# A nanobody against bacterial tRNA-specific adenosine deaminase

This site on bacterial tRNA-specific adenosine deaminase poses a problem of mixed chemistry. Its largely helical surface sets small residues and hydrophobic side chains among charged ones, so a binder must cover the nonpolar patches while accommodating the charges around them. All structures and binding changes described here are computational predictions, not experimental observations.

Target sequence: MTHDKYWMNEALAEAGRGFALDEIPVGAVIVLGEECIARAHDMRETTGDPTAHAEMLALREGAKKIGDWRLADCDLYVTLEPCPMCAGAIILARIRRLVYGAPNHKSGAVQTHCRLLDIETFNHKVEVVSGVLADQSAELLKKFFAAKR

Starting nanobody (VHH): QVQLVESGGGLVQAGGSLRLSCAASGRTSSIGAMGWFRQAPGKEREIVGAIDFELDYIYYADSVRGRVTISRDYAQNTVYLQMNSLKPEDTAVYYCAALGTENNVFMFIEKFYDYWGQGTQVTVSS

Backbone model:
Amino acid sequence: MTHDKYWMNEALAEAGRGFALDEIPVGAVIVLGEECIARAHDMRETTGDPTAHAEMLALREGAKKIGDWRLADCDLYVTLEPCPMCAGAIILARIRRLVYGAPNHKSGAVQTHCRLLDIETFNHKVEVVSGVLADQSAELLKKFFAAKR
Amino acid sequence: QVQLVESGGGLVQAGGSLRLSCAASGRTSSIGAMGWFRQAPGKEREIVGAIDFELDYIYYADSVRGRVTISRDYAQNTVYLQMNSLKPEDTAVYYCAALGTENNVFMFIEKFYDYWGQGTQVTVSS
Repeated sequence: MTHDKYWMNEALAEAGRGFALDEIPVGAVIVLGEECIARAHDMRETTGDPTAHAEMLALREGAKKIGDWRLADCDLYVTLEPCPMCAGAIILARIRRLVYGAPNHKSGAVQTHCRLLDIETFNHKVEVVSGVLADQSAELLKKFFAAKR
Repeated sequence: QVQLVESGGGLVQAGGSLRLSCAASGRTSSIGAMGWFRQAPGKEREIVGAIDFELDYIYYADSVRGRVTISRDYAQNTVYLQMNSLKPEDTAVYYCAALGTENNVFMFIEKFYDYWGQGTQVTVSS
């Protein structure tokens, strides 16, 4: 199993935890070298916080763990393409590499609706890898929303 | 069909170790993943860890990470849960569960497990 597939499986486990709590099953992990320094899942229903996306919670936890708001050597793995808020947060956190799973047809801001990480005048460039375990991520979301109907 | 039988539970002092076994029988070639779950008194059942038979990927819940190891004996169709540094909060009934091939993506979600053992009691005294 590749390095990126391994860590995306860890993000999927977080998504599964969210599923069990009736949260939209999106999970994220932040990796520094070979170490996971943060893991989170979507918590909007639980906290009543509209910004409590998996990426946002993971970025905050990772920054606390490192003791620095700059996550410059860190890779972020997330099961669903980041929305505009999270794409912006990823840039601000100086994330080295974003690896994501399924496309976010509703609000994806990396490749689907716009390309926020590709703006050349920004002073930080995030490496992007998409589609890692995308089918698994999409199936989890599909099952969640089918149960709601 | 698939049948699962747990063994190895018992009473142990805090800081001690136990090894749980889950022997699978029947149509074991249809198993795609196996998980260990536990239910403490008054609490909902929760995942402890799971092993994906196709990818050799092993998941551990945060509450037990670093203290447990899941392993598999292919020849005997048995999956093990080695638990070390046990704490009183690890007291629970421990269940082995399995889900079929092609459903491995759901191995983190309890309700998709089709086959369950009877459970084995682990009690950790202070």

Numbering is sequential along each chain and follows no antibody scheme. In the starting model, the nanobody's CDR3 lies against the target's Leu12, Ala13, Gly16, Phe19, Gln136, Glu139 and Lys143. Tyr57 and Tyr59 of CDR2 hydrogen-bond to target Glu10 and Arg17, respectively, while framework residues Asp62 and Arg65 supply salt bridges.

Every replacement is in the nanobody, and each mutant is compared with its parent, the best design up to that point.

## 1. p.Leu55Ser

With p.Leu55Ser in CDR2, the modelled interaction gets stronger. Leu55 only grazes the target's Met1 and Asn9, and serine keeps just a light touch on Met1. A small polar side chain may suit this rim position better than a leucine that buries little surface. The mutant becomes the parent.

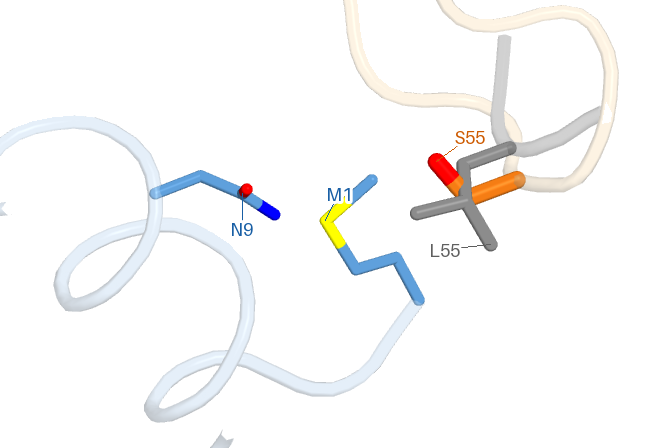
Close-up of p.Leu55Ser near target Met1 and Asn9, with the old side chain in gray, the new one in orange and target residues in blue. Here and below, any dashes link polar atoms that lie close in one sampled model; a bond that most other predictions lack is treated as absent in the text.

## 2. p.Phe112Trp

The CDR3 replacement p.Phe112Trp is computed to be strongly unfavorable. Phe112 rests against the target's Phe19 and Lys143, whereas the tryptophan mutant has no reliably modelled binding position. The larger indole may fit poorly where a phenyl ring sits. Phe112 stays.

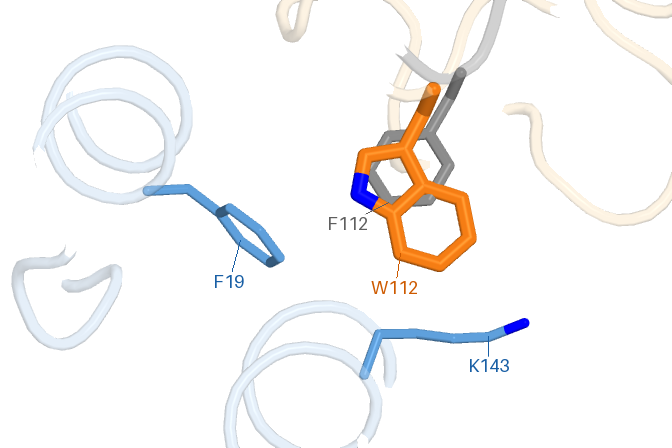
Position 112 in p.Phe112Trp, with target Phe19 and Lys143.

## 3. p.Phe108Val

For p.Phe108Val in CDR3, the predicted effect is large and positive. Phenylalanine lies against target Leu12 and Ala13, while valine covers Ala13 and Gly16. Alanine and glycine leave the helix surface close to its backbone, and a compact hydrophobic side chain plausibly lets the loop settle against it. Val108 joins Ser55 in the parent.

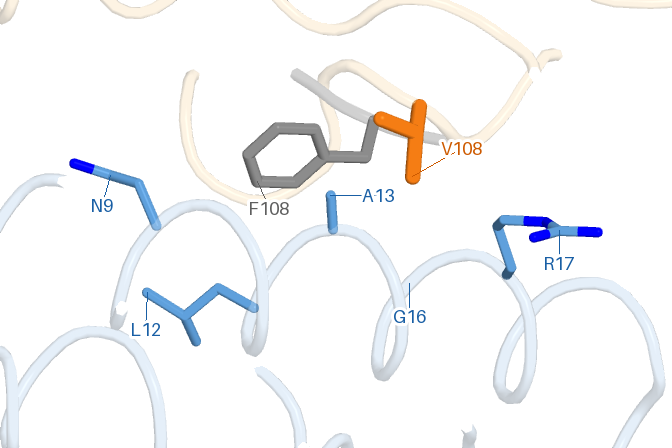
The p.Phe108Val replacement beside target Leu12, Ala13 and Gly16.

## 4. p.Asp56Gly and p.Phe106Gln

When p.Asp56Gly and p.Phe106Gln are combined, the modelled interface deteriorates sharply. In the parent, CDR2's Asp56 merely brushes target Met1, while CDR3's Phe106 packs against target Leu140 and Lys143. The mutant cannot be placed with confidence. Losing the ring is a plausible cause, but this pair cannot separate the two effects. Neither replacement is kept.

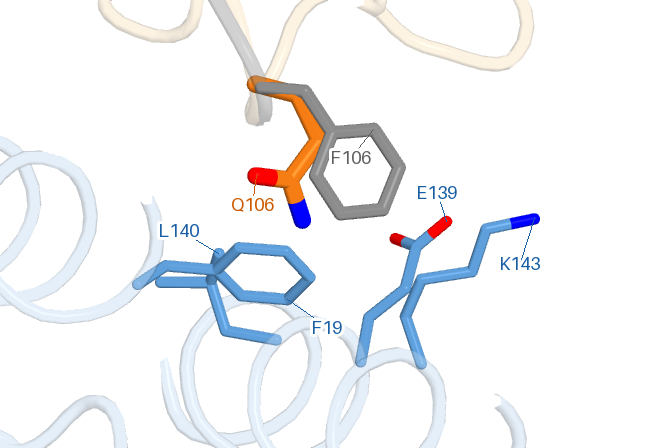
The p.Phe106Gln replacement near target Leu140 and Lys143, with the mutant laid onto the parent's pose.

## 5. p.Val105Arg and p.Ile109Trp

Together, p.Val105Arg and p.Ile109Trp are expected to reduce affinity greatly. Val105 normally lies against target Gln136, Glu139 and Leu140, and Ile109 against Gly16 and Phe19. Arginine could in principle pair with the glutamate, but no dependable complex emerges. Either larger side chain might crowd the interface, and the parent stands.

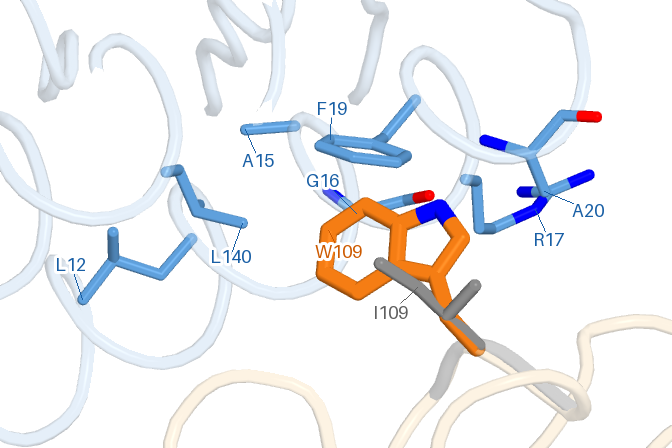
The p.Ile109Trp replacement near target Gly16 and Phe19, superimposed on the parent's pose.

## 6. p.Phe106Lys

With p.Phe106Lys, the modelled interaction gets much weaker. The parent's ring meets target Leu140 and Lys143, but the mutant's binding position is uncertain. Like glutamine, lysine removes a flat hydrophobic face, and it may also put a positive charge beside target Lys143. Phe106 is retained.

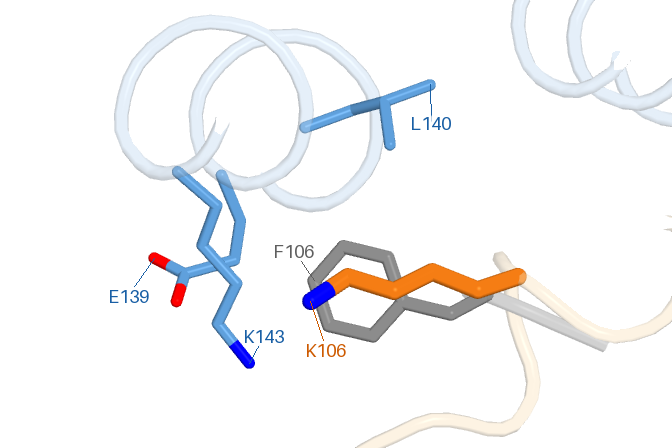
Position 106 in p.Phe106Lys, with target Glu139, Leu140 and Lys143.

## 7. p.Asp52Asn and p.Asp56Gly

The CDR2 pair p.Asp52Asn and p.Asp56Gly is computed to be favorable. Position 52 has no lasting target contact in either form, and position 56 still only brushes target Met1, so contacts do not explain the gain. Removing negative charge or changing the loop's flexibility could help, though neither replacement can be credited alone. Both enter the parent, and the tolerance of Gly56 here points toward Gln106 as the problem in mutant 4.

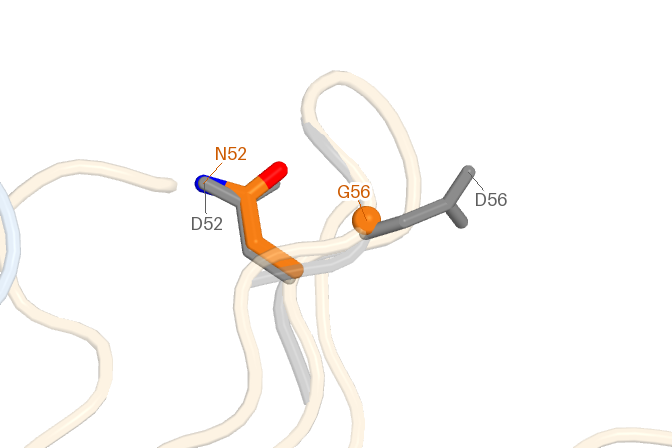
The p.Asp52Asn and p.Asp56Gly replacements, with no target residue close enough to be drawn.

## 8. p.Gly56Arg and p.Tyr57Trp

Combining p.Gly56Arg with p.Tyr57Trp has a strongly negative predicted effect. Gly56 hardly reaches target Met1, but Tyr57 packs against target Tyr6, Asn9 and Glu10 and hydrogen-bonds to that glutamate. The mutant finds no convincing placement. Loss of the tyrosine hydroxyl or added bulk at either position could be responsible, and the pair is dropped.

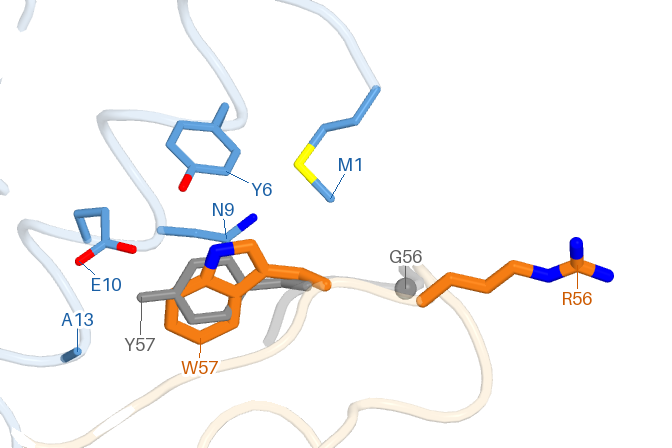
The p.Gly56Arg and p.Tyr57Trp replacements near target Met1, Tyr6, Asn9 and Glu10.

## 9. p.Asn103Asp

The CDR3 replacement p.Asn103Asp is expected to reduce affinity substantially. Neither side chain makes a persistent contact with the target, and the mutant even gains a salt bridge elsewhere, from nanobody Asp62 to target Arg39. These contacts do not account for the loss, although the new charge might disturb CDR3 itself. Asn103 stays.

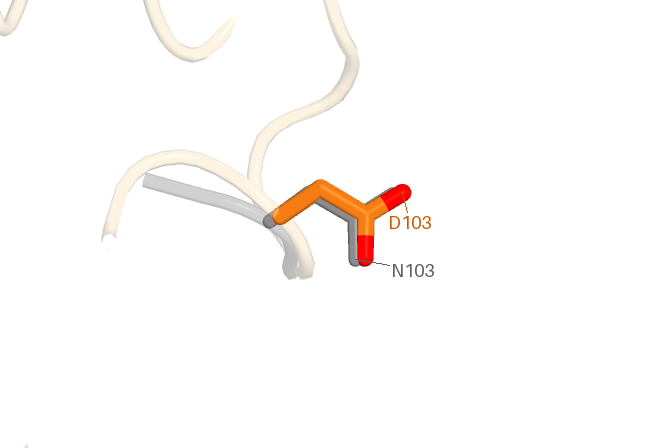
Close-up of p.Asn103Asp, which has no target residue near enough to show.

## 10. p.Val108Glu and p.Ile109Leu

With p.Val108Glu and p.Ile109Leu, the modelled interface deteriorates severely. The parent's two residues cover target Ala13, Gly16 and Phe19, while the mutant has no well-defined binding mode. A carboxylate would be costly to bury on this nonpolar patch, and leucine branches differently from isoleucine. Their contributions are unresolved, and neither is carried forward.

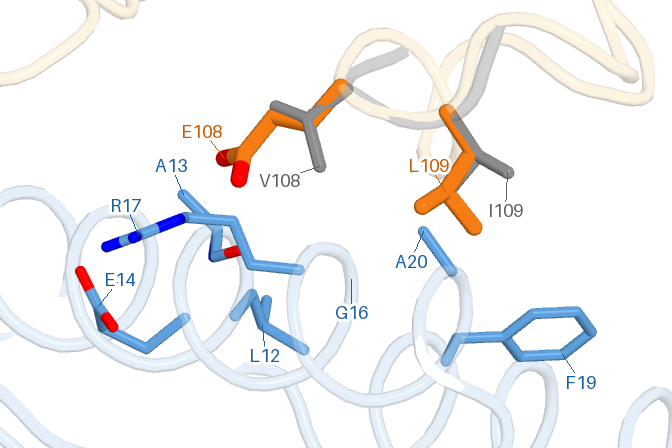
The p.Val108Glu and p.Ile109Leu replacements near target Ala13, Gly16 and Phe19, laid onto the parent's pose.

## 11. p.Tyr57Ile

On its own, p.Tyr57Ile is computed to be highly unfavorable. Isoleucine offers neither the ring that lies against target Tyr6, Asn9 and Glu10 nor a donor for the hydrogen bond to Glu10, and the predicted complex becomes unreliable. Hydrophobicity alone appears insufficient here, so the parent keeps Tyr57.

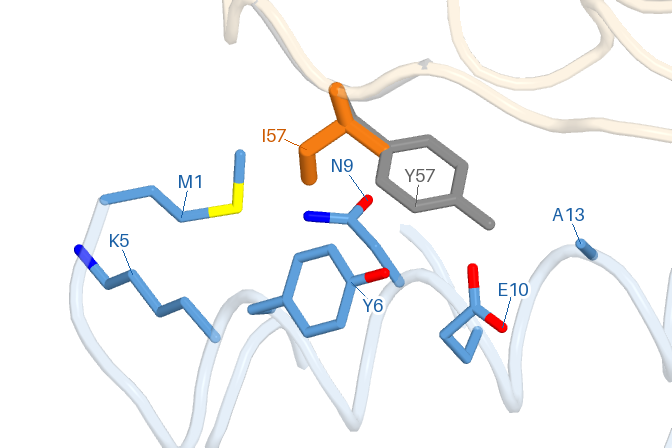
The p.Tyr57Ile replacement near target Tyr6, Asn9 and Glu10, overlaid on the parent's pose.

## 12. p.Phe112Trp

When p.Phe112Trp is made in the current parent, the modelled interaction gets far weaker. This time the complex can be interpreted: where phenylalanine packs against target Phe19 and Lys143, tryptophan only skims Phe19. Nanobody Tyr57 gains contact with target Met1, but that does not compensate. As in mutant 2, the larger ring seems unable to seat properly, and Phe112 remains.

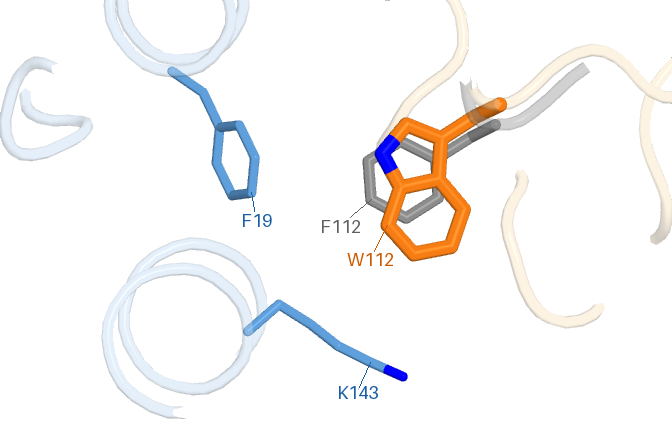
Close-up of p.Phe112Trp beside target Phe19 and Lys143.

## 13. p.Phe106Leu

The predicted effect of p.Phe106Leu is large and negative. Leucine keeps contact with target Lys143 but meets Phe19 instead of Leu140. The nanobody's Asn103 gains a hydrogen bond to Lys143 and its Val105 packs against that lysine, while its Phe112 loses contact with it. Together with the glutamine and lysine mutants, this rearrangement suggests that the ring's shape matters as well as its hydrophobicity. The parent is unchanged.

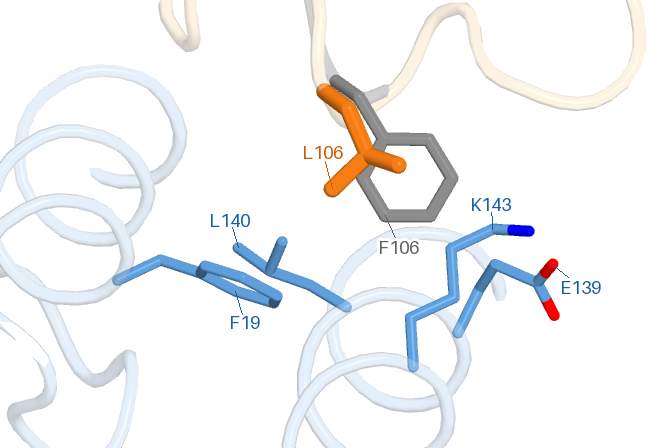
The p.Phe106Leu replacement among target Phe19, Glu139, Leu140 and Lys143.

## 14. p.Tyr57His and p.Val105Thr

Pairing p.Tyr57His with p.Val105Thr is expected to reduce affinity markedly. No trustworthy arrangement replaces the parent's contacts, from Tyr57 to target Tyr6, Asn9 and Glu10 and from Val105 to target Gln136, Glu139 and Leu140. Histidine may be too short to reach Glu10, while threonine swaps a packing methyl for a hydroxyl. Either could matter, and both are set aside.

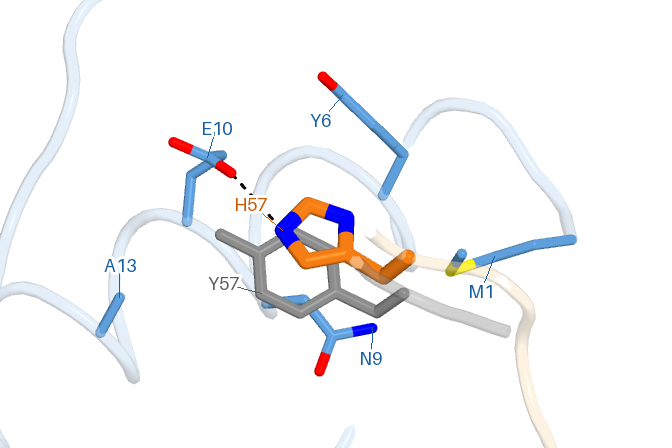
Position 57 in p.Tyr57His, with target Tyr6, Asn9 and Glu10.

## 15. p.Val108Ile

With p.Val108Ile, the modelled interface deteriorates greatly. Valine fits against target Ala13 and Gly16, yet a single extra methylene leaves the nanobody's placement in doubt. Since valine also outperforms phenylalanine, a tight size limit is the likely explanation. Val108 is kept.

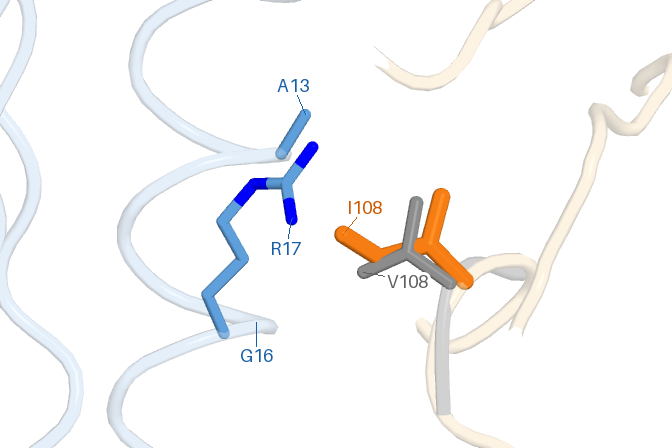
The p.Val108Ile replacement facing target Ala13, Gly16 and Arg17.

## 16. p.Ile109Phe

The replacement p.Ile109Phe is computed to be very unfavorable. Isoleucine lies against target Gly16 and Phe19, and although a ring might seem a natural partner for Phe19, no credible complex results. With the tryptophan and leucine mutants also faring poorly, albeit in pairs, this spot seems to need isoleucine's particular shape. Ile109 stays.

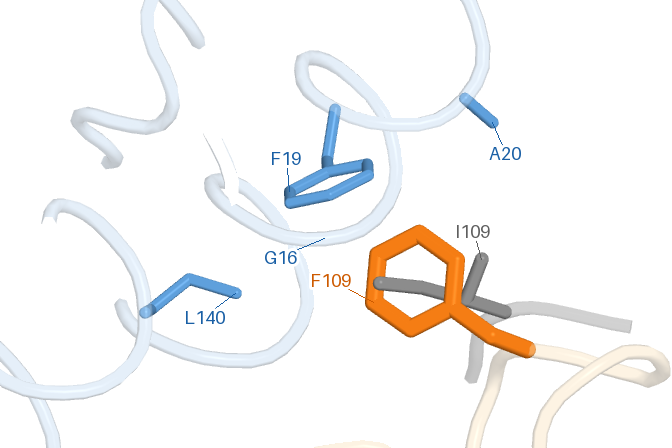
Close-up of p.Ile109Phe near target Gly16, Phe19, Ala20 and Leu140.

## 17. p.Val105Gly and p.Phe112Tyr

For p.Val105Gly with p.Phe112Tyr, the predicted effect is strongly negative. Glycine removes the side chain that meets target Gln136, Glu139 and Leu140, while tyrosine adds a hydroxyl to the ring beside target Phe19 and Lys143. The mutant's orientation on the target is unresolved, and the loss cannot be assigned to either replacement. The parent is retained.

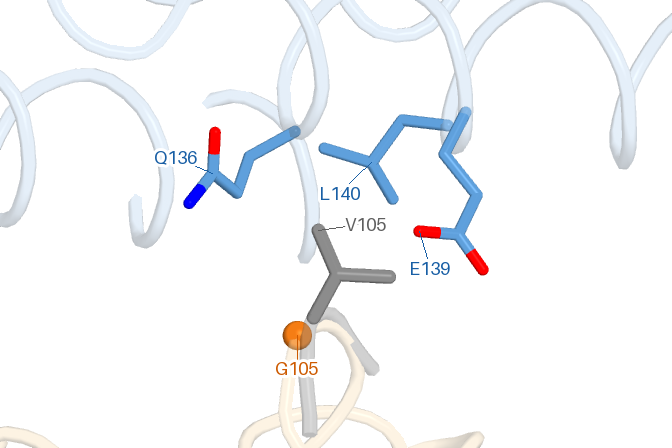
The p.Val105Gly replacement near target Gln136, Glu139 and Leu140, laid onto the parent's pose.

## 18. p.Gly56Leu

With p.Gly56Leu, the modelled interaction gets considerably weaker. Both residues make only glancing contact with target Met1, so the contacts offer no explanation. CDR2 may prefer a backbone shape that glycine adopts readily and leucine does not. Gly56 is kept.

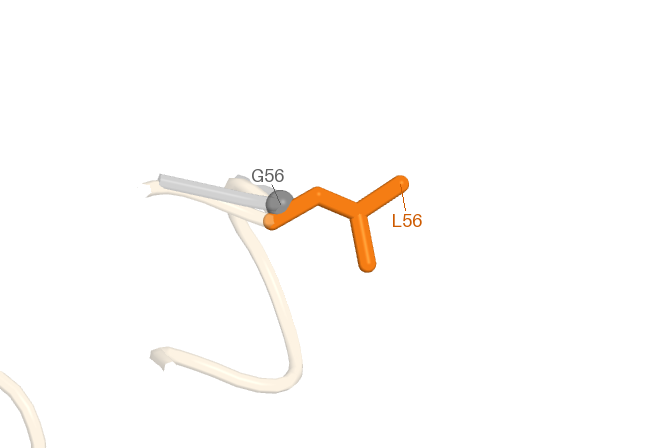
Position 56 in p.Gly56Leu, with no target residue close enough to appear.

## The resulting design

The best design overall is mutant 7, which carries p.Asp52Asn, p.Leu55Ser, p.Asp56Gly and p.Phe108Val. Its interface is modelled with confidence, and its predicted interaction is much stronger than that of the starting nanobody.

Final sequence: QVQLVESGGGLVQAGGSLRLSCAASGRTSSIGAMGWFRQAPGKEREIVGAINFESGYIYYADSVRGRVTISRDYAQNTVYLQMNSLKPEDTAVYYCAALGTENNVFMVIEKFYDYWGQGTQVTVSS

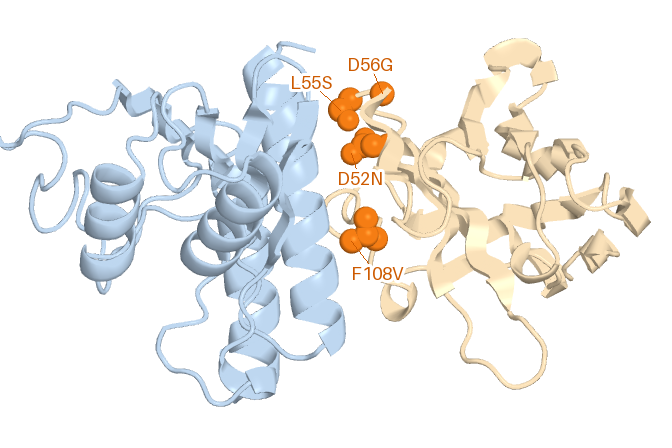
The whole final complex, with the target in pale blue, the nanobody in pale orange and side chains that differ from the start as orange spheres.

## What this target wants from a binder

The predictions favor a closely fitted hydrophobic CDR3. They prefer compact valine at nanobody position 108 over target Ala13 and Gly16, and isoleucine at 109 against Gly16 and Phe19. Phenylalanine is favored at both 106 and 112, where the rings share target Lys143 and meet Leu140 and Phe19, respectively. Val105 packs against target Gln136, Glu139 and Leu140, though its importance is less certain because it is only replaced in pairs.

In CDR2, the models favor Tyr57, whose ring packs against the target while its hydroxyl can bond to Glu10. At the rim they prefer Ser55 and, as a pair, Asn52 and Gly56. The final model also places nanobody Tyr59 on target Ala13, with salt bridges from nanobody Asp62 to target Arg17 and from nanobody Arg65 to target Glu10. None of these nanobody positions, 59, 62 or 65, is tested by replacement.

The predictions argue against extra bulk at 108, 109 or 112, loss of the ring at 57 or 106, leucine at 56 and aspartate at 103. On this surface, they favor matching side-chain shape over adding hydrophobic area.